Student: Which surface does this minibinder cover on its target, a PRC-barrel domain containing protein from Haloarcula salina?
Target: MGETPLRLSAMSTAQITDDDVGKTVVAEDGTEIGIVSGYRYGTAYVDPDPGLTTKLKTKLGWEDTDDDDGYPLQQEAVDTVTDDEIRLHSNL
Starting binder: SNPILKAYDILEKKAAGNPKKKAIVEKVLQKAGPGNFSLSLQKEAKKNADALMIVLMNNLLDVKLEDGISEKDAEAIKSLIIEAVIEAFN

Predicted starting complex, target first:
Amino acid sequence: MGETPLRLSAMSTAQITDDDVGKTVVAEDGTEIGIVSGYRYGTAYVDPDPGLTTKLKTKLGWEDTDDDDGYPLQQEAVDTVTDDEIRLHSNL
Amino acid sequence: SNPILKAYDILEKKAAGNPKKKAIVEKVLQKAGPGNFSLSLQKEAKKNADALMIVLMNNLLDVKLEDGISEKDAEAIKSLIIEAVIEAFN
Repeated sequence: MGETPLRLSAMSTAQITDDDVGKTVVAEDGTEIGIVSGYRYGTAYVDPDPGLTTKLKTKLGWEDTDDDDGYPLQQEAVDTVTDDEIRLHSNL
Repeated sequence: SNPILKAYDILEKKAAGNPKKKAIVEKVLQKAGPGNFSLSLQKEAKKNADALMIVLMNNLLDVKLEDGISEKDAEAIKSLIIEAVIEAFN
């Protein structure tokens, strides 16, 4: 038994769904990225934390800054989905 | 605004009056969700209508093969995709 259930879930089954609306999106270091505000076309949309740096937004692909509908979260950026949080990979 | 989401909203609206087209479009857009794009594809599809159109046509082909969509129905959806993408980028 070499691996934690949470890591295995994130590697094989961590698919974002509409049940994840309202969850906090966090970087690996715990920095709050934003909150999942919606789910459309198989994609979670995030209402970004107003304190996000331009560098971090660029890494997330969020270059349009005035979209009230939120920004699409790349599924490949997702490391772990828990009851309360969506945690992103450390390589951000 | 995001031209990808604009195109998807237009496409959904064009199909809304026909239950069969609506069902096909919903499956295509689920597969072509922007969250499934690589970052490079997302950037290209926001500025290049042809890139977005190729993404949608490839996913339509996948749905056609998976669900046994007739050639006639697939051609109808293809026409809606073309209209929606052109409108979103104009």

Tutor: It covers the target's strands and loops around R40 to Y45 and P72 to Q75. The binder's first two helices meet target Y41, while the following loop and third helix lie near target Q74. All structures here, and every gain, loss or tie, are computed estimates rather than measurements. Each variant is compared with the incumbent, the best design so far.

Student: What comes of D to N at position 9 with S to R at position 38?

Tutor: The pair is computed to be strongly unfavorable. In the first helix, D9 forms a salt bridge with target R40 and a hydrogen bond to Y41; loop residue S38 grazes target Q74 and E76. The variant has no reliable pose, and neither edit can be singled out.

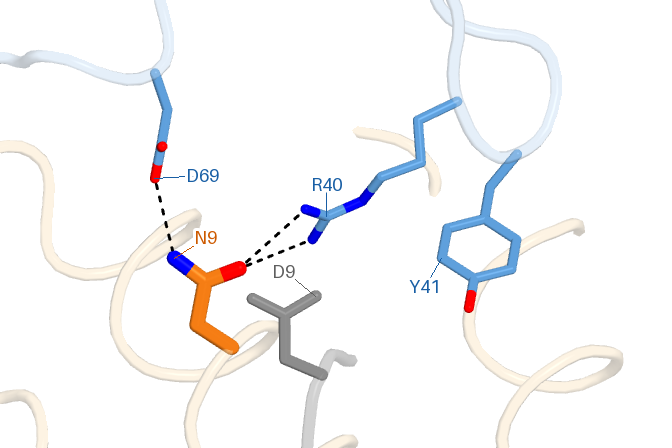
D to N at position 9 near target R40, Y41 and D69, with the old side chain gray, the new one orange and target residues blue. Here and below, any dashes link polar atoms that lie close in one sampled model; the description keeps to bonds found in a majority of the models.

Student: And N to H at position 36, in the loop?

Tutor: Expect a weaker binder. Asparagine only brushes target Q75, whereas histidine hydrogen bonds to the target's G42 backbone, and binder G33 gains a backbone bond with target Y41. These gains leave the decline unexplained.

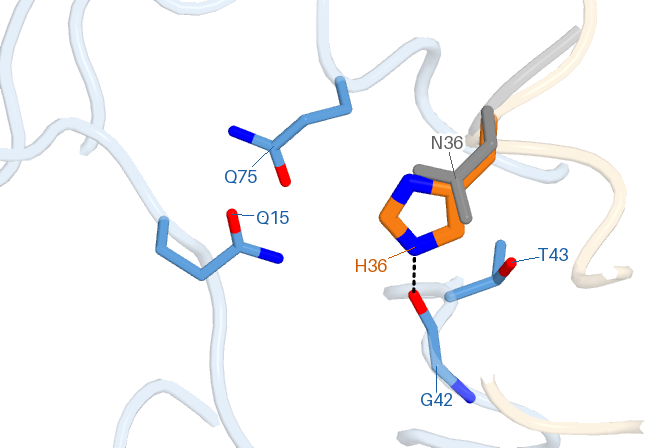
N to H at position 36, with target G42, T43 and Q75.

Student: What about K to H at position 43, in the third helix?

Tutor: It is computed to be neutral. Lysine's salt bridge with target E63 disappears and histidine finds no lasting partner, suggesting that the bridge contributes little.

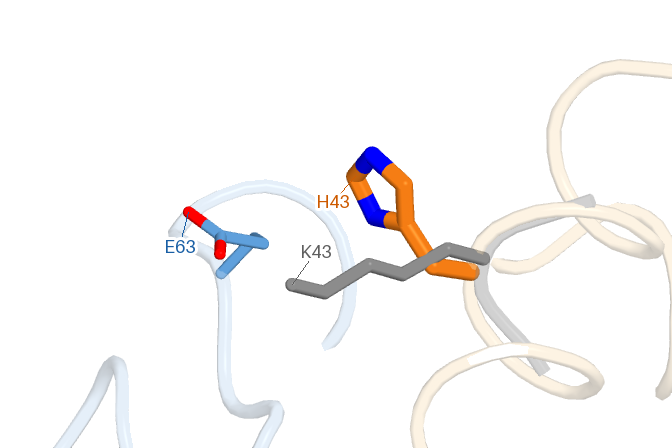
K to H at position 43, with target E63.

Student: How about P to T at position 34 with L to F at position 39?

Tutor: A much weaker binder is expected. The backbone of loop residue P34 bonds to target Q74, and L39, in the third helix, rests against it. No dependable pose remains; a looser loop or the bulkier ring could be responsible.

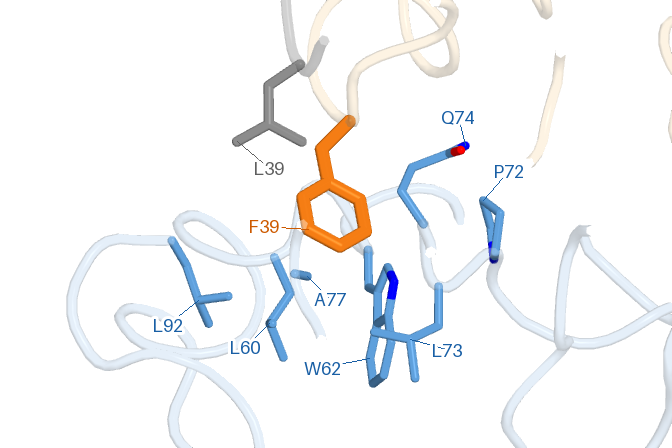
L to F at position 39, with target L60, P72 and Q74.

Student: Y to F at position 8 with G to F at position 35?

Tutor: Together they are computed to be highly unfavorable. Y8 lies against target Y41, while G35 makes backbone hydrogen bonds to target T43 and Q75. The variant's placement is uncertain. A ring may not fit where glycine approaches so closely, but the lost tyrosine hydroxyl could also matter.

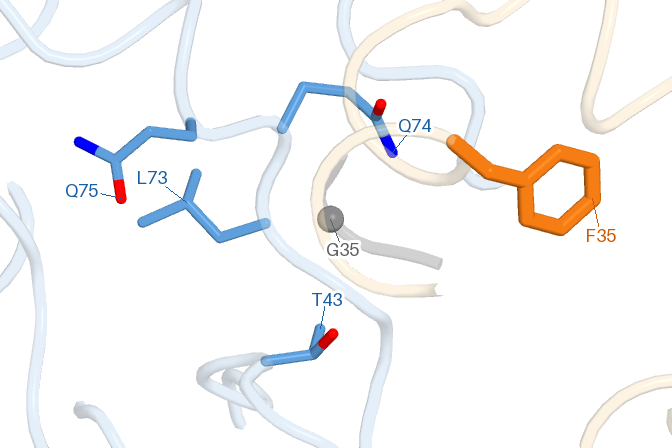
G to F at position 35, laid onto the earlier design's pose, with target T43, Q74 and Q75.

Student: What does L to V at position 39 do?

Tutor: Predicted binding is essentially unchanged. The shorter side chain trades contact with target Q74 for G61, and binder Q30 gains a bond to the target's G42 backbone. A smaller nonpolar residue seems tolerable.

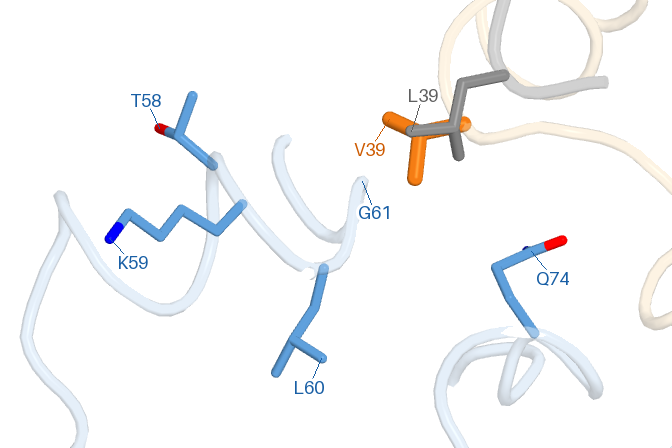
L to V at position 39, with target L60, G61 and Q74.

Student: Take S to T at position 1, L to M at position 5, P to I at position 34 and S to Q at position 38.

Tutor: This combination is computed to be unfavorable. Methionine extends leucine's contact with target Y41 and Y45 to R40 and D69. I34 shifts its backbone bond from target Q74 to T43 and touches P72. T1 and Q38 merely skim the target, while binder N2 gains bonds to target D66 and D69. The added contacts do not explain the loss.

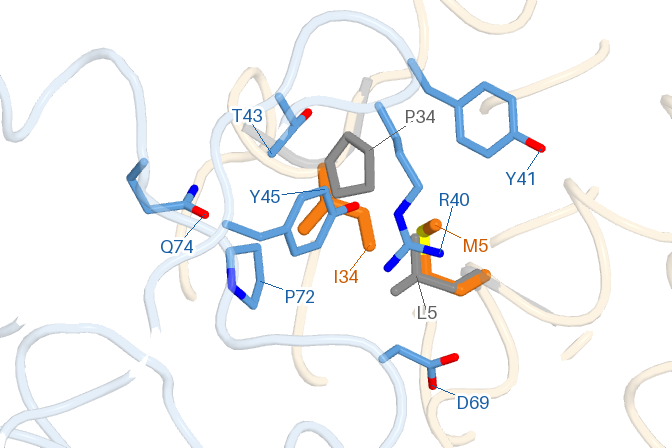
L to M at position 5 and P to I at position 34, with target Y41, Y45, P72 and Q74.

Student: And L to K at position 39?

Tutor: The computed effect is neutral. Lysine leaves target Q74, lies along K59, L60 and G61, and bonds to the K59 backbone. Its long hydrocarbon stem may substitute for leucine.

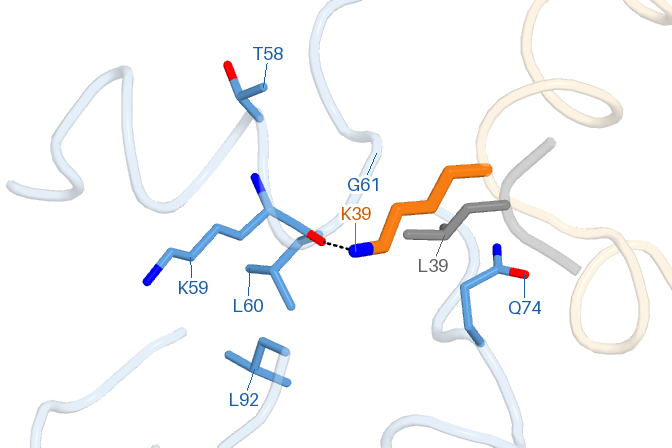
L to K at position 39, with target K59, L60, G61 and Q74.

Student: In the second helix, what about L to M at position 29?

Tutor: Expect neither a stronger nor a weaker binder. Methionine, also nonpolar, keeps leucine's contact with target Y41. Binder Q30 gains bonds to target Y39 and G42, while binder E12 stops resting against that Y41 ring.

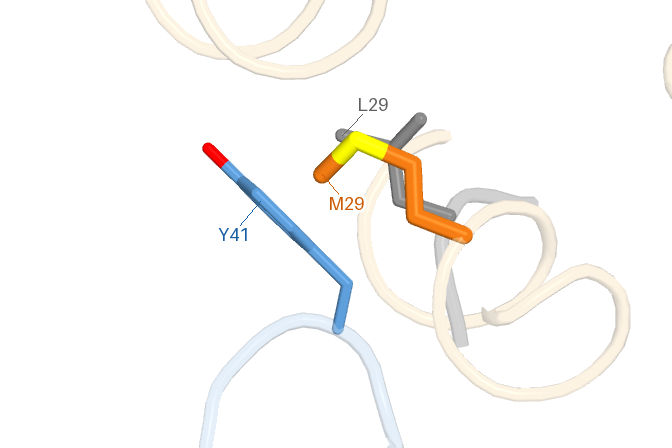
L to M at position 29, with target Y41.

Student: And L to D at position 29?

Tutor: That is computed to be very unfavorable, with no trustworthy pose. Aspartate probably puts a poorly hydrated charge where leucine covers target Y41, and may also unsettle the helix.

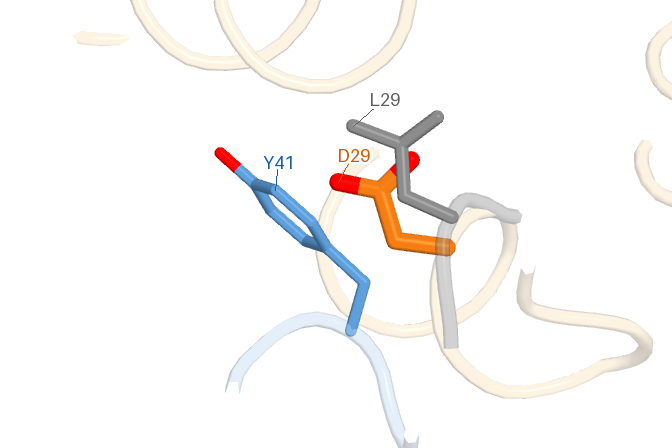
L to D at position 29, with target Y41.

Student: What follows from F to N at position 37, in the loop?

Tutor: The variant is expected to be a far weaker binder. Phenylalanine only grazes target Q74 and E76, yet with asparagine no convincing pose emerges. Perhaps nonpolar bulk here supports the binder's own loop.

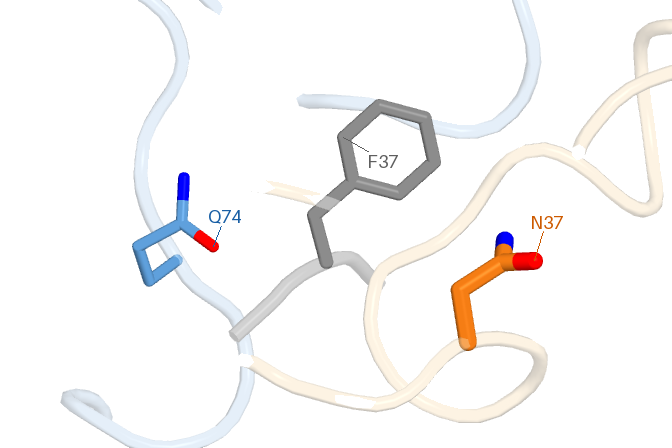
F to N at position 37, laid onto the earlier design's pose, with target Q74.

Student: Q to N at position 30, in the second helix?

Tutor: This edit is computed to be favorable and gives a new incumbent. Both amides lightly touch target Y41 and G42, though asparagine no longer reaches Y39. Binder N2 gains hydrogen bonds to target T65 and D66, and the binder's L39 backbone to target E76, so the shorter side chain may let the binder settle differently.

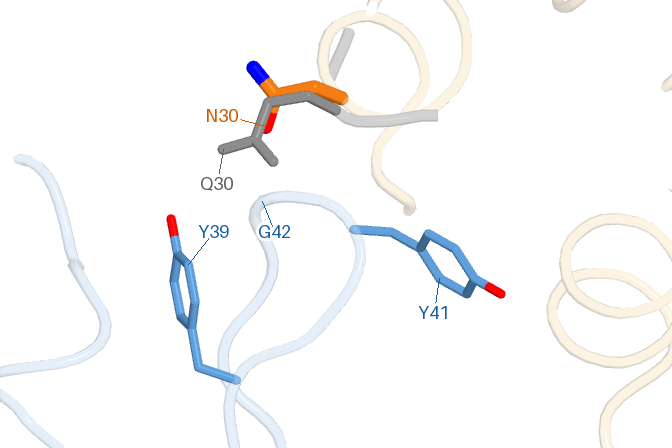
Q to N at position 30, with target Y39, Y41 and G42.

Student: How does Y to F at position 8 fare with N to G at position 18?

Tutor: A much weaker binder is expected. Phenylalanine still meets target Y41, and loop position 18 stays off the interface. Binder L39 gains target G61, but binder N2 and L5 lose their hold on target T65, D66 and D69. Both variants lacking the Y8 hydroxyl do badly, though neither isolates it.

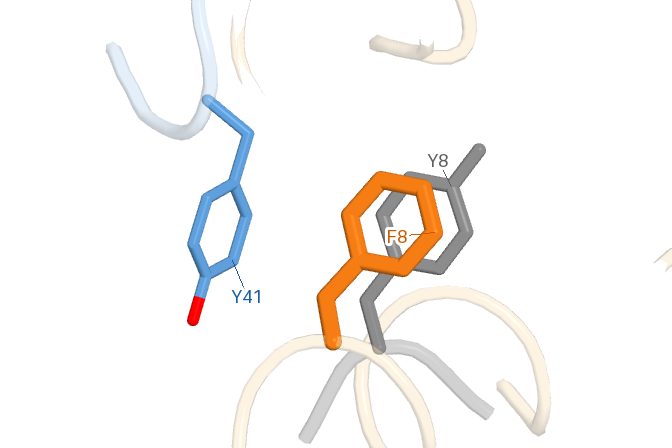
Y to F at position 8, with target Y41.

Student: What about S to R at position 38 alone?

Tutor: It is computed to be unfavorable. Like serine, arginine only brushes target Q74 and E76, forming no salt bridge, and binder Q42 loses a hydrogen bond to target Q74. The extra bulk may disturb the neighboring helix.

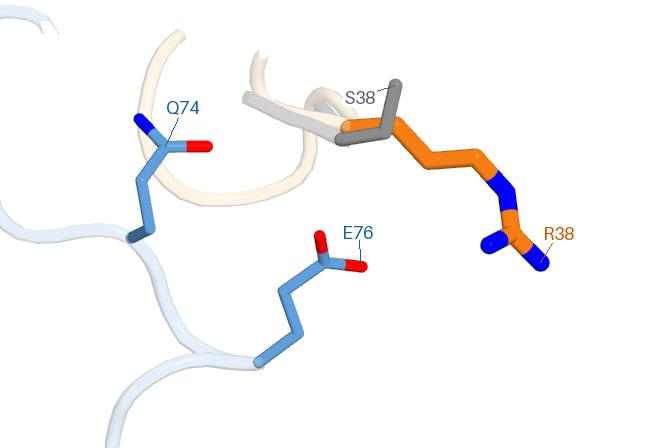
S to R at position 38, with target Q74 and E76.

Student: F to M at position 37 with E to D at position 71?

Tutor: Expected to be a stronger binder, this variant becomes the incumbent. Position 37 stays nonpolar but gives up a backbone bond to target Q74; position 71, in the fifth helix, remains off the interface. Binder L39 gains contact with target L60 and G61, while the bonds to target T65, D66 and E76 vanish. Better nonpolar packing may outweigh them, though neither edit is isolated.

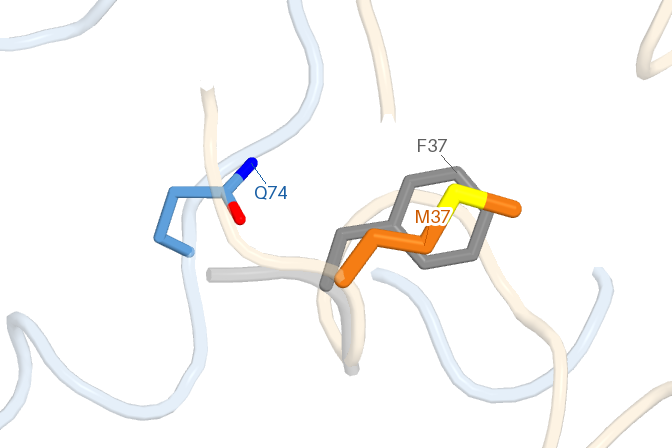
F to M at position 37, with target Q74.

Student: And L to K at position 39 on this incumbent?

Tutor: Here it is computed to be unfavorable. Lysine bonds to the target's K59 backbone and keeps Q74, but forfeits leucine's contact with target L60 and G61. The edit was neutral earlier, so leucine probably now has more to lose.

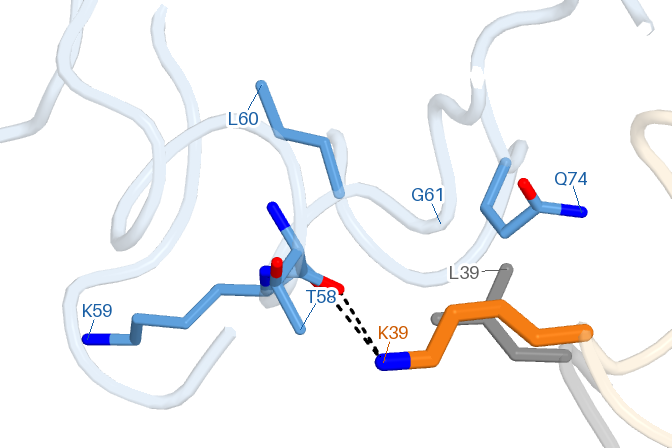
L to K at position 39, with target K59, L60, G61 and Q74.

Student: D to Q at position 9 with K to H at position 43?

Tutor: The pair is computed to make little difference. Glutamine loses the salt bridge to target R40 and the bonds to Y41; histidine grazes target E63, where lysine now has no stable contact. Binder K46 pairs with target D66 and binder N2 engages target D69, perhaps compensating.

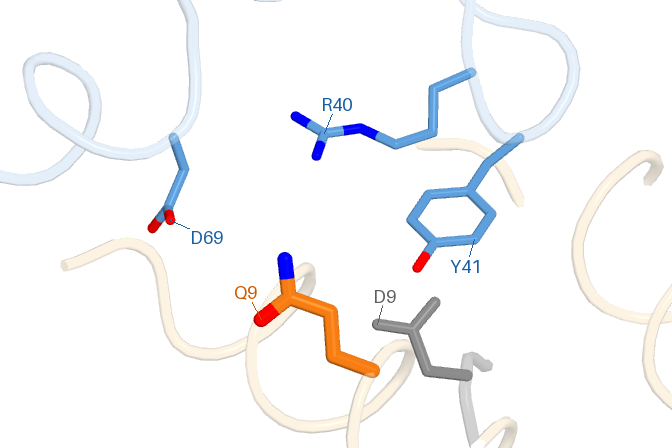
D to Q at position 9, with target R40, Y41 and D69.

Student: What about L to E at position 5, L to V at position 29, N to H at position 36 and L to E at position 65?

Tutor: A stronger binder is expected, and all these edits enter the incumbent. E5 keeps leucine's contact with target Y41 and adds hydrogen bonds to it and Y45, despite the like charge of nearby target D69. V29 still covers target Y41. H36 bonds to the target's G42 backbone and presses against Q75, where asparagine only brushed them. Position 65, in the fourth helix, stays off the interface. Binder N30 now leans on target Y41, while binder D9 and E12 lose their bonds to it. No single edit earns the credit, especially as H36 alone was unfavorable earlier.

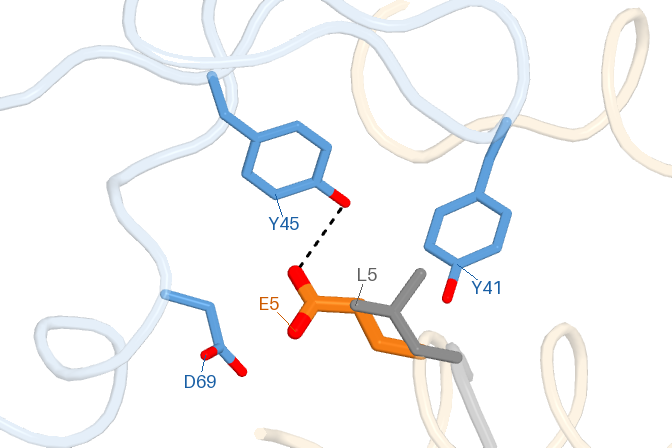
L to E at position 5, with target Y41, Y45 and D69.

Student: Which design is best overall?

Tutor: That last incumbent, expected to be a far stronger binder than the start, with a confidently modelled interface. It carries E5, V29, N30, H36, M37, E65 and D71.
Final binder: SNPIEKAYDILEKKAAGNPKKKAIVEKVVNKAGPGHMSLSLQKEAKKNADALMIVLMNNLLDVKEEDGISDKDAEAIKSLIIEAVIEAFN

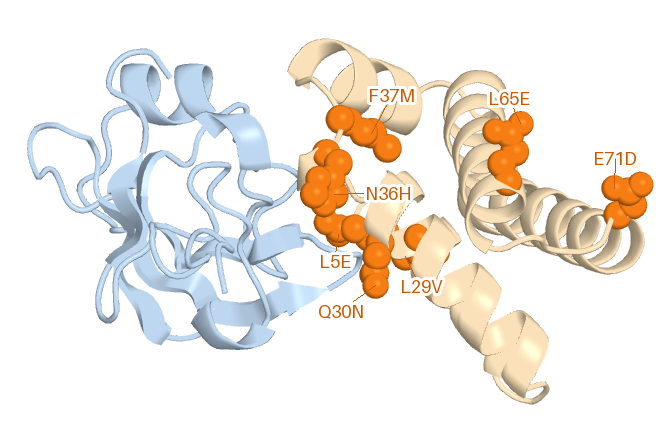
The final complex, with the target pale blue, the binder pale orange and side chains that differ from the start as orange spheres.

Student: So what does this target want from a binder?

Tutor: The predictions favor surrounding target Y41 with binder positions 5, 8, 12, 29, 30 and 34. That means a nonpolar side chain at 29, a short amide at 30 and probably tyrosine at 8, while glutamate at 5 can also bond to target Y45. Binder P34 and G35 offer backbone bonds to target T43, Q74 and Q75 and seem worth keeping, though neither was changed alone. Position 37 seems to need nonpolar bulk, and leucine at 39 suits target L60, G61 and Q74. The salt bridges from binder positions 9 and 43 appear dispensable. Avoid aspartate at 29, asparagine at 37, arginine at 38 and, once leucine covers that patch, lysine at 39.